An arginine stands at the edge of a largely hydrophobic patch on the target, offering a positive charge beside helical leucines, valines and alanines. The target is an anti-sigma factor antagonist from Micromonospora, and its partner is a 76-residue minibinder. All structures and binding effects described here are computed rather than measured.

Target sequence: MTQGEDDRFHVRLRVADDVAELRAVGEIDIATVGAFRAALWAAPARPVLRLDLSGVQVLSAAGVRALVAAHLRVRARGGELVVVDPDPVVARVLRATGLHRIIAVRHGDAPVEVTYRPLAACA

Starting binder sequence: SLGGLSAQEVRMFRSLMDSLSELKKEAKRKGMSEEEQRKAIRKLAARVDKDTGLSVYDFFTEEETYLILQWFIEKS

Folding the sequences together gives this model.
């Protein structure tokens, strides 16, 4: 099944003891940001929320707002949101807006070996 | 545009981040109370970009903006 033909955006949540990982793929804009927010909201509290944006090529103002809101929520619950391996376009957005000052971004990190459980509600 | 943001939107986000970073410095130096910090945020939000018609409140609530300021204060 080719996801791009049926859906401009999907997200997968995986959860381990010390980390929750969201992998988002596609375009995040006003039409898709609801799914992005819902997945961010569904992530359980963990010391780290890893947000893999390597498959995201569009991050509109609505997407930026959702990302900042998620950062603040994760912080309020005692964790840290970390954007991992953002697509070069998204990385440039984060730098140009200055959001890299408040949201951690990591590149090229070796995968941490963890046991994940898929969240069936994400699509 | 850049990654789904207009040049004006990038400028608005950047200006806000820069303004909050500067406000953090003033807040720490003067020992500003929460109410003084929120008043300063309302002043930032009252500005409307004449080219776009956008303001800070088109992107963040006062509470969200205050929490971003607290993050800057804690990190410095």
């Amino acid at each position: 099944m080719t996801q791009g033909e049926d859906d401009r955006f999907h997200v997968r949540l995986r959860v381990a003891d010390d980390v929750a990982e969201l992998r988002a793929v596609g375009e995040i804009d006003i039409a898709t940001v609801g799914a992005f927010r819902a997945a961010l909201w569904a992530a359980p509290a963990r010391p780290v929320l890893r947000l893999d944006l390597s498959g995201v090529q569009v991050l509109s103002a609505a997407g930026v707002r959702a990302l900042v809101a998620a950062h603040l929520r994760v912080r309020a619950r005692g964790g840290e949101l970390v954007v991992v391996d953002p697509d070069p376009v998204v990385a440039r957005v984060l730098r140009a807006t200055g959001l890299h000052r408040i949201i951690a971004v990591r590149h090229g990190d070796a995968p941490v070996e963890v046991t994940y459980r898929p969240l069936a509600a994400c699509a | 545009s850049l990654g789904g943001l207009s040049a004006q939107e990038v400028r608005m986000f950047r200006s806000l981040m820069d303004s909050l970073s500067e406000l953090k410095k003033e807040a720490k130096r003067k020992g500003m109370s929460e109410e003084e910090q929120r008043k300063a945020i309302r002043k930032l939000a009252a500005r409307v970009d004449k080219d776009t018609g956008l303001s800070v409140y088109d992107f963040f609530t006062e509470e969200e903006t205050y929490l971003i300021l607290q993050w800057f204060i804690e990190k410095s």

Each step mutates the template, the best binder so far, and is compared with it. The starting binder is the first template. Target residues are marked as such; all others belong to the binder.

Step 1 changes G to L at position 3, and the modelled interface deteriorates sharply. This loop position keeps its backbone hydrogen bond with target L59, and the leucine reaches target V89 and V93. However, L2 loses target R92 and V93, and W71 loses target R101. The new side chain may be displacing its neighbour.

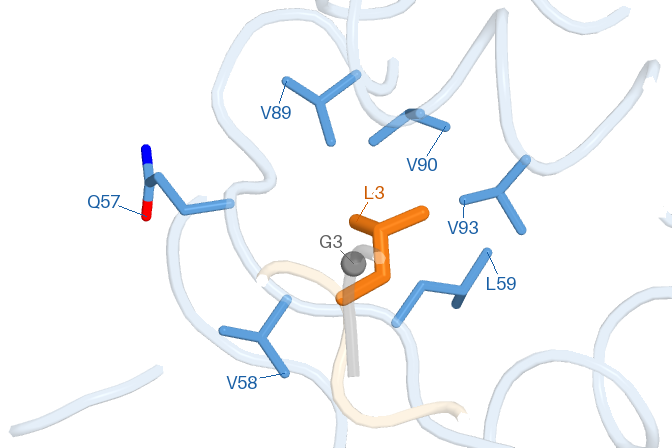
G to L at position 3 near target L59, V89 and V93, with the old residue gray, the new one orange and the target blue. The close-ups each come from a single predicted structure, whose polar contacts are dashed; a bond that most other predictions lack is treated as absent in the text.

Step 2 combines R to N at position 14 with E to A at position 64, for a large predicted loss. In the template, R14 in helix 1 hydrogen-bonds to the backbone of target A96 and T97, while E64 in helix 3 rests against target L72. The variant cannot be placed reliably, and neither mutation can be blamed alone.

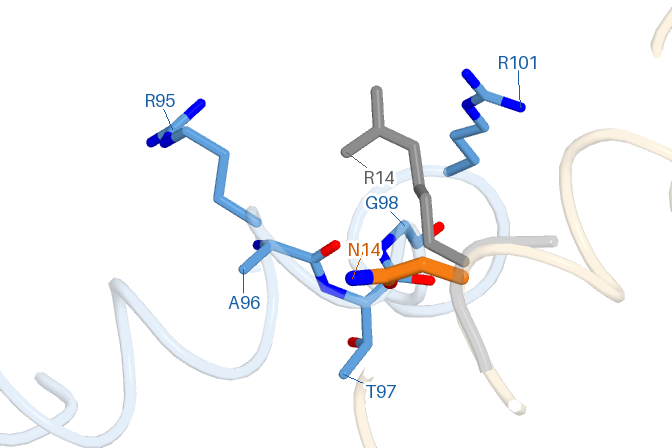
R to N at position 14, overlaid on the template's pose, near target A96, T97 and R101.

Step 3, L to A at position 67, leaves the modelled interface essentially unchanged. Both residues touch target L72 from helix 3, so the full length of leucine appears dispensable. The template keeps L67.

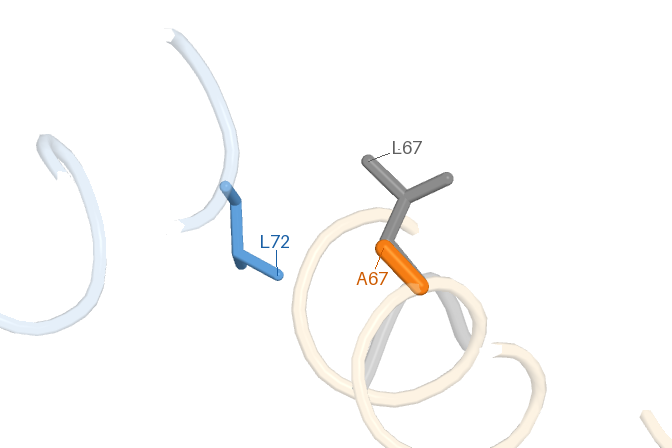
L to A at position 67 beside target L72.

In step 4, D to K at position 18 brings a large predicted loss. The aspartate in helix 1 forms a salt bridge with target R101. Lysine finds no lasting partner, and R14 stops packing against target T97. Reversing the charge probably turns an attraction into a repulsion.

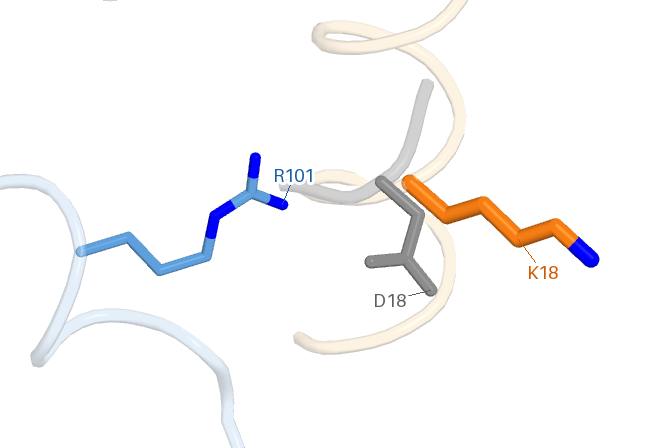
D to K at position 18 beside target R101.

Step 5 tries D to Y at position 18, and the modelled interface deteriorates. Tyrosine gives up the salt bridge without forming a stable contact of its own, and W71 loses target H71. The milder penalty than with lysine is consistent with removing an attraction without adding a like charge.

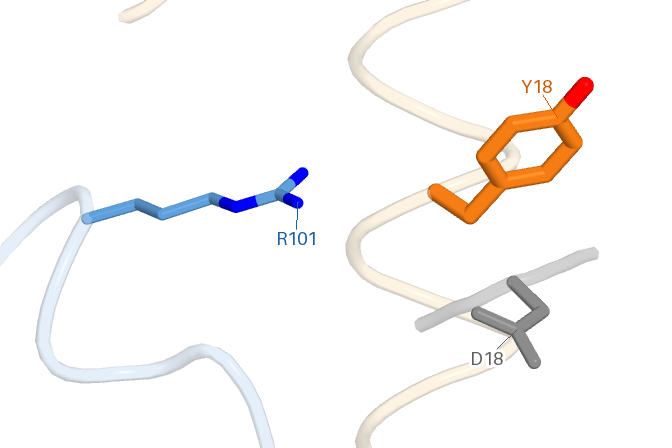
D to Y at position 18 beside target R101.

With G to W at position 4, step 6 produces a large predicted loss. The loop glycine only grazes the target, whereas tryptophan lies against target Q57, V58, L59 and V89. As in step 1, L2 loses target R92 and V93, and W71 loses target R101. Bulk in this loop seems to buy new contacts at the expense of existing ones.

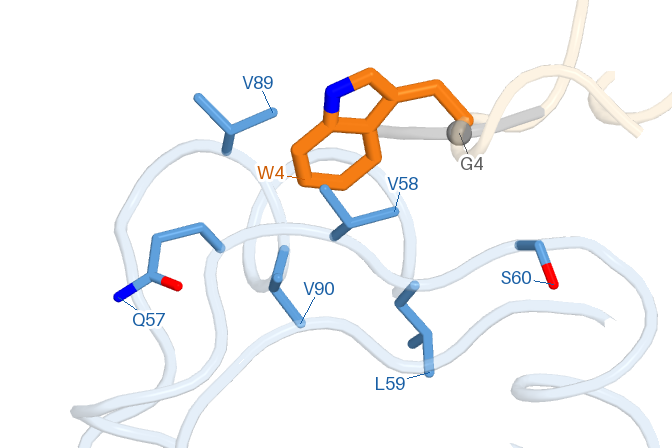
G to W at position 4 near target Q57, V58, L59 and V89.

Step 7 changes L to W at position 5, and the modelled interface deteriorates greatly. The loop leucine nestles against target S60, A61 and V64, while the variant has no dependable binding position. The indole ring may be too large for this space.

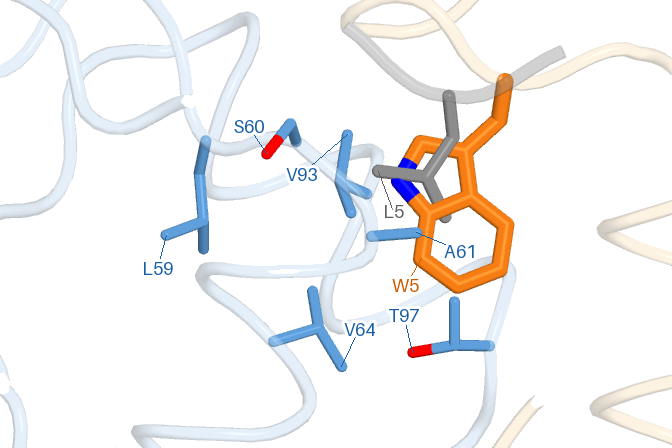
L to W at position 5 near target S60, A61 and V64.

Step 8, F to Q at position 72, is predicted to be about neutral. From helix 3, phenylalanine contacts target R101 and I102, and glutamine retains only the latter. W71 also loses both residues, and R14 loses its backbone hydrogen bond with target T97. The contacts do not explain why this costs so little. F72 stays in the template.

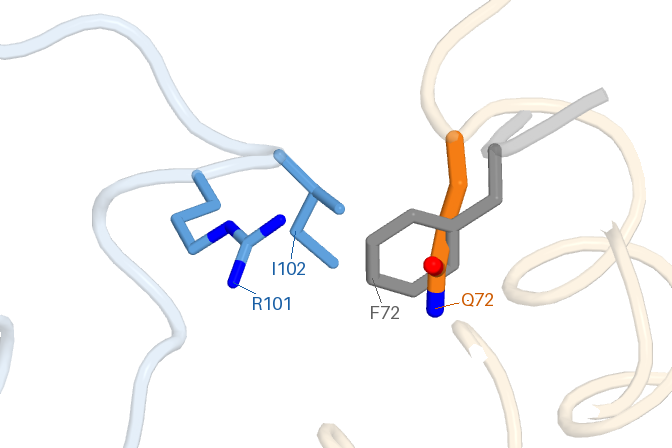
F to Q at position 72 beside target R101 and I102.

In step 9, L to H at position 5 gives a large predicted loss. Once again, replacing the leucine that meets target S60, A61 and V64 leaves the binder's placement uncertain. Histidine is smaller and more polar than tryptophan, so together they suggest a preference for an aliphatic side chain over a flat ring.

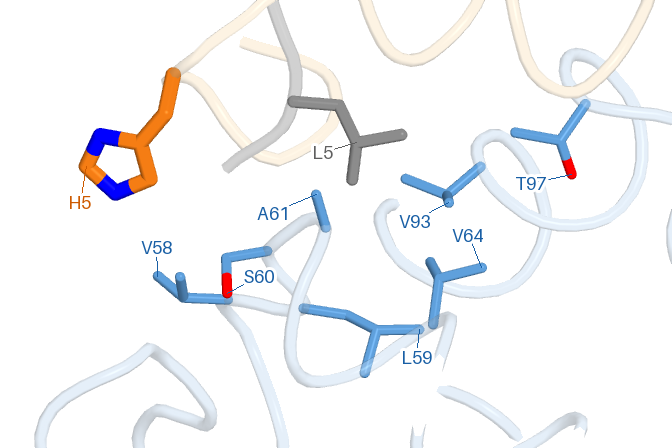
L to H at position 5, overlaid on the template's pose, near target S60, A61 and V64.

Step 10 changes E to M at position 64, and the modelled interface improves. Glutamate touches only target L72, whereas methionine spreads across target R65, V68, A69 and L72. F59 also gains contact with target A61. A flexible, nonpolar side chain plausibly suits this mostly hydrophobic helix face. The variant becomes the template.

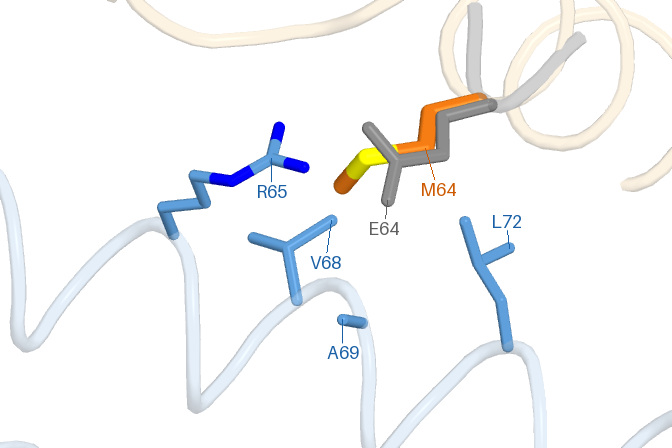
E to M at position 64 near target R65, V68, A69 and L72.

Step 11, M to H at position 17, causes a large predicted loss. Methionine reaches from helix 1 to target G98 and L99, but histidine merely brushes target R95 through G98. L2, L5 and V10 also lose target V93, V64 and A96, respectively. A rigid, polar ring here may unseat this whole part of the binder.

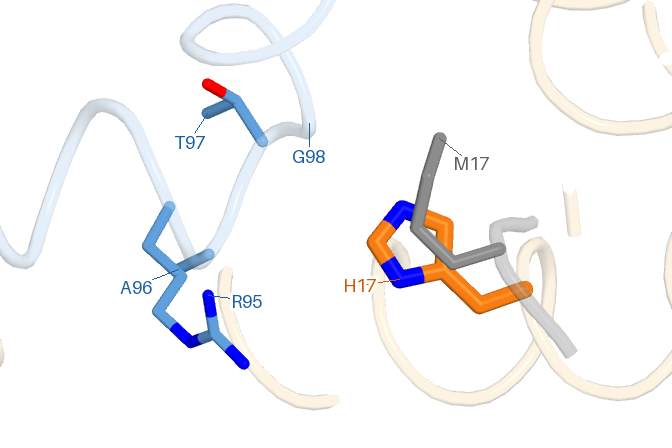
M to H at position 17 near target R95, A96, T97 and G98, with the template overlaid on the variant's pose.

With T to E at position 61 in step 12, the modelled interface deteriorates markedly. The loop threonine lightly touches target R65. Glutamate might be expected to pair with that arginine, but it makes no persistent contact, and F59 loses target A61. A nearby opposite charge does not guarantee a salt bridge.

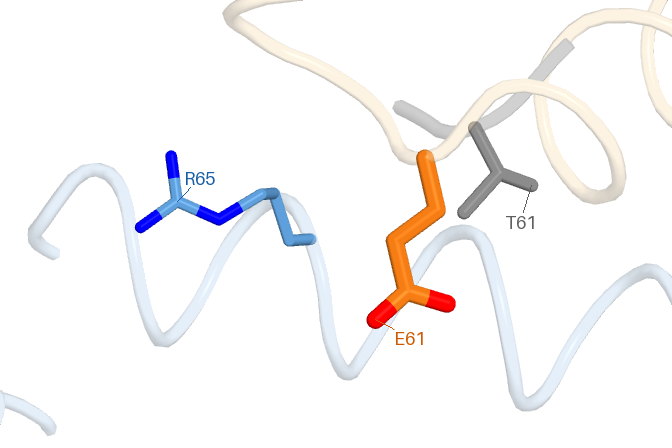
T to E at position 61 beside target R65.

Step 13 changes L to V at position 67, for a large predicted loss. Valine still touches target L72, so the contacts offer no explanation. One possibility is that its beta-branched side chain suits a helix less well than leucine or the alanine tolerated on the earlier template.

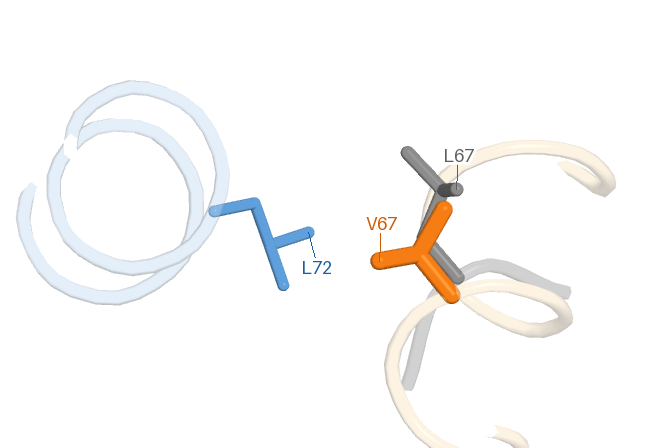
L to V at position 67 beside target L72.

Step 14 pairs F to W at position 13 with L to Y at position 67, and the modelled interface deteriorates severely. In helix 1, tryptophan keeps target T97 but exchanges target A61 and V64 for target L99. Tyrosine retains target L72, which W71 now also touches. F59 and F60 lose target A61 and V68, respectively, and K75 comes up against the like charge of target R75. The larger rings may shift the binder, though their effects cannot be separated.

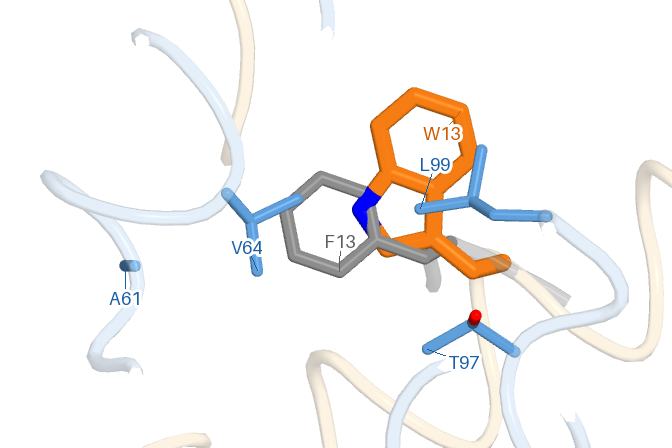
F to W at position 13 near target A61, V64, T97 and L99.

In step 15, V to L at position 10 yields a predicted loss. Valine in helix 1 sits against target A96, whereas leucine only skims target A96 and T97. R14 also loses its backbone hydrogen bond with target T97, which suggests that the longer side chain nudges the helix away.

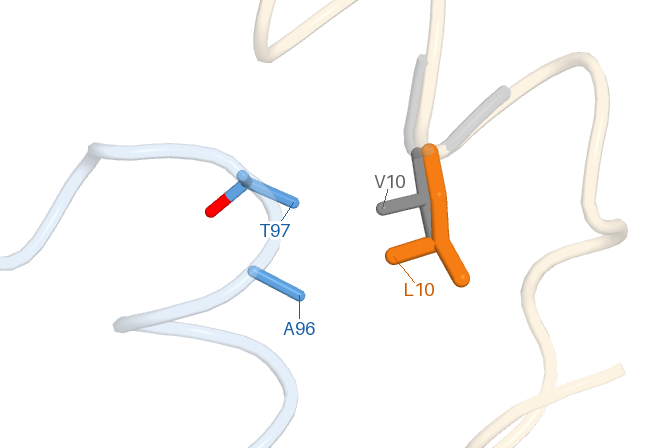
V to L at position 10 beside target A96 and T97.

Step 16 combines M to Q at position 17 with D to G at position 18, and the predicted loss is large. The mutations remove both the methionine lying against target G98 and L99 and the charge paired with target R101. No reliable arrangement of the complex emerges. Glycine may also loosen helix 1, but each mutation's share is unknown.

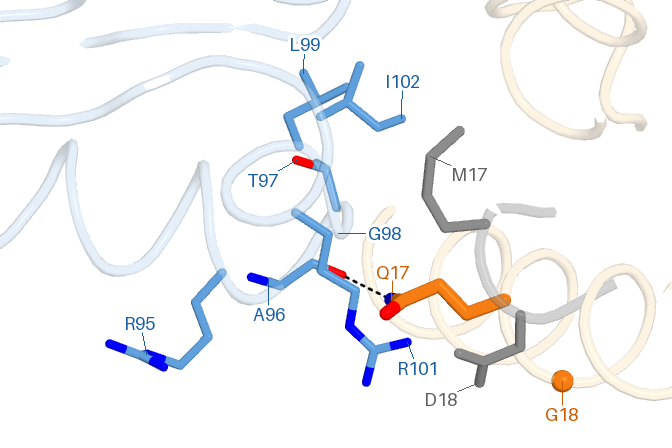
M to Q at position 17 and D to G at position 18 near target G98, L99, R101 and I102.

With W to I at position 71, step 17 produces a predicted gain. Tryptophan in helix 3 contacts target R75, R101 and I102. Isoleucine keeps target R75 and I102, while M64 loses target R65. Since no contact is added, the benefit may come from an easier fit of the compact side chain. I71 joins M64 in the template.

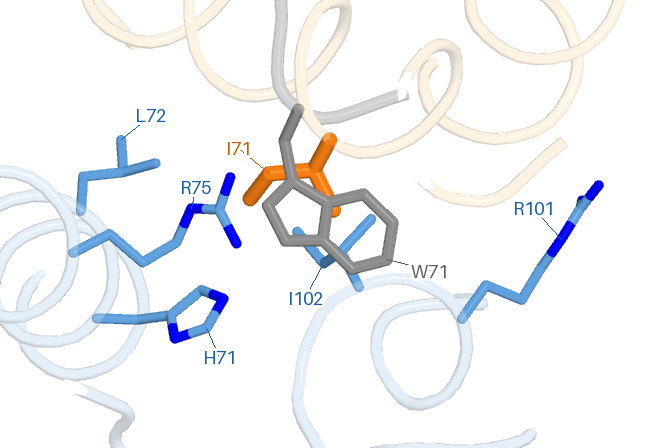
W to I at position 71 near target R75, R101 and I102.

Step 18 changes I to F at position 71, and the modelled interface deteriorates sharply. Phenylalanine keeps target R75 but trades target I102 for target L72. I73 now meets target R101 and I102, forming a backbone hydrogen bond with the arginine. Meanwhile, E74 loses its salt bridge with target R75, F13 loses target A61 and M64 loses target V68. The ring appears to reposition helix 3, and both aromatic residues examined here fare worse than isoleucine.

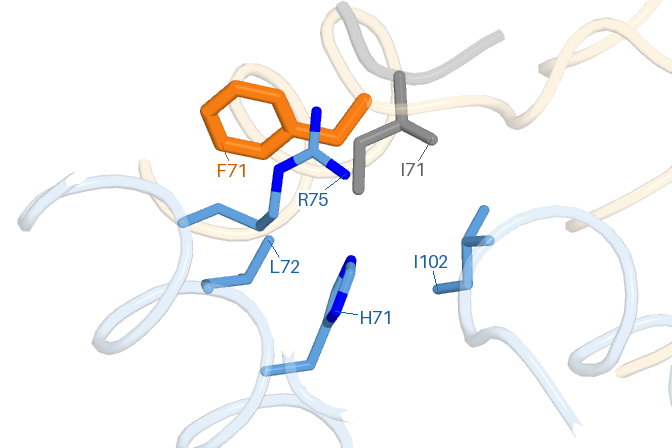
I to F at position 71 near target L72, R75 and I102.

Step 19 pairs D to L at position 49 with M to E at position 64, and the modelled interface improves. Position 49, in helix 2, has no lasting contact with the target before or after. The restored glutamate keeps target L72 but gives up target V68 and A69, while L5 gains target V93. These contacts do not readily explain the result, given that methionine was favored in step 10. Leucine might stabilize the binder's own fold, but no variant tests it alone. Both mutations are carried forward.

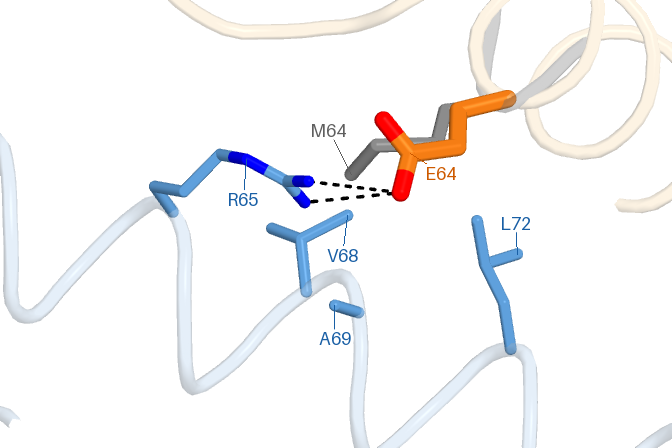
M to E at position 64 near target R65, V68, A69 and L72.

This variant is the best of the series, with a confidently modelled interface and a large predicted gain over the start. Because position 64 has returned to glutamate, it differs from the starting binder only by D to L at position 49 and W to I at position 71.

Final binder sequence: SLGGLSAQEVRMFRSLMDSLSELKKEAKRKGMSEEEQRKAIRKLAARVLKDTGLSVYDFFTEEETYLILQIFIEKS

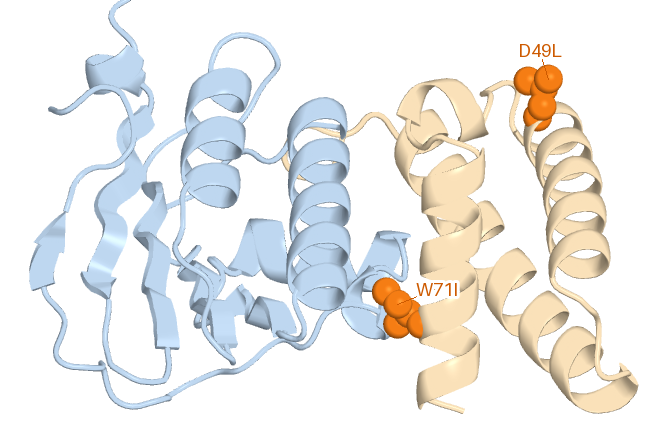
The whole final complex, with the target pale blue, the binder pale orange and the side chains that differ from the start as orange spheres.

Against this target, the predictions favor closely fitted hydrophobic side chains bordered by acidic ones. In the opening loop, L2 and L5 cover target V93 and V64, with glycine preferred to the bulky residues tried at positions 3 and 4. Helix 1 sets V10, F13 and M17 against target A96 through L99, while R14 hydrogen-bonds to that stretch of backbone. Target R101 is best served by a negative charge at position 18, joined in the final model by a hydrogen bond from S21.

Further along the binder, F59, F60 and I68 cover target A61, V68 and L72, and E74 pairs with target R75. Position 71 favors a compact aliphatic residue, position 67 accepts leucine or alanine, and position 72 tolerates glutamine. At position 64, methionine is favored as a single mutation, although the best design combines glutamate there with L49. The predictions argue against rings at positions 5, 17 and 71, a longer side chain at 10, glutamate at 61, valine at 67 and, beside target R101, a positive charge at 18.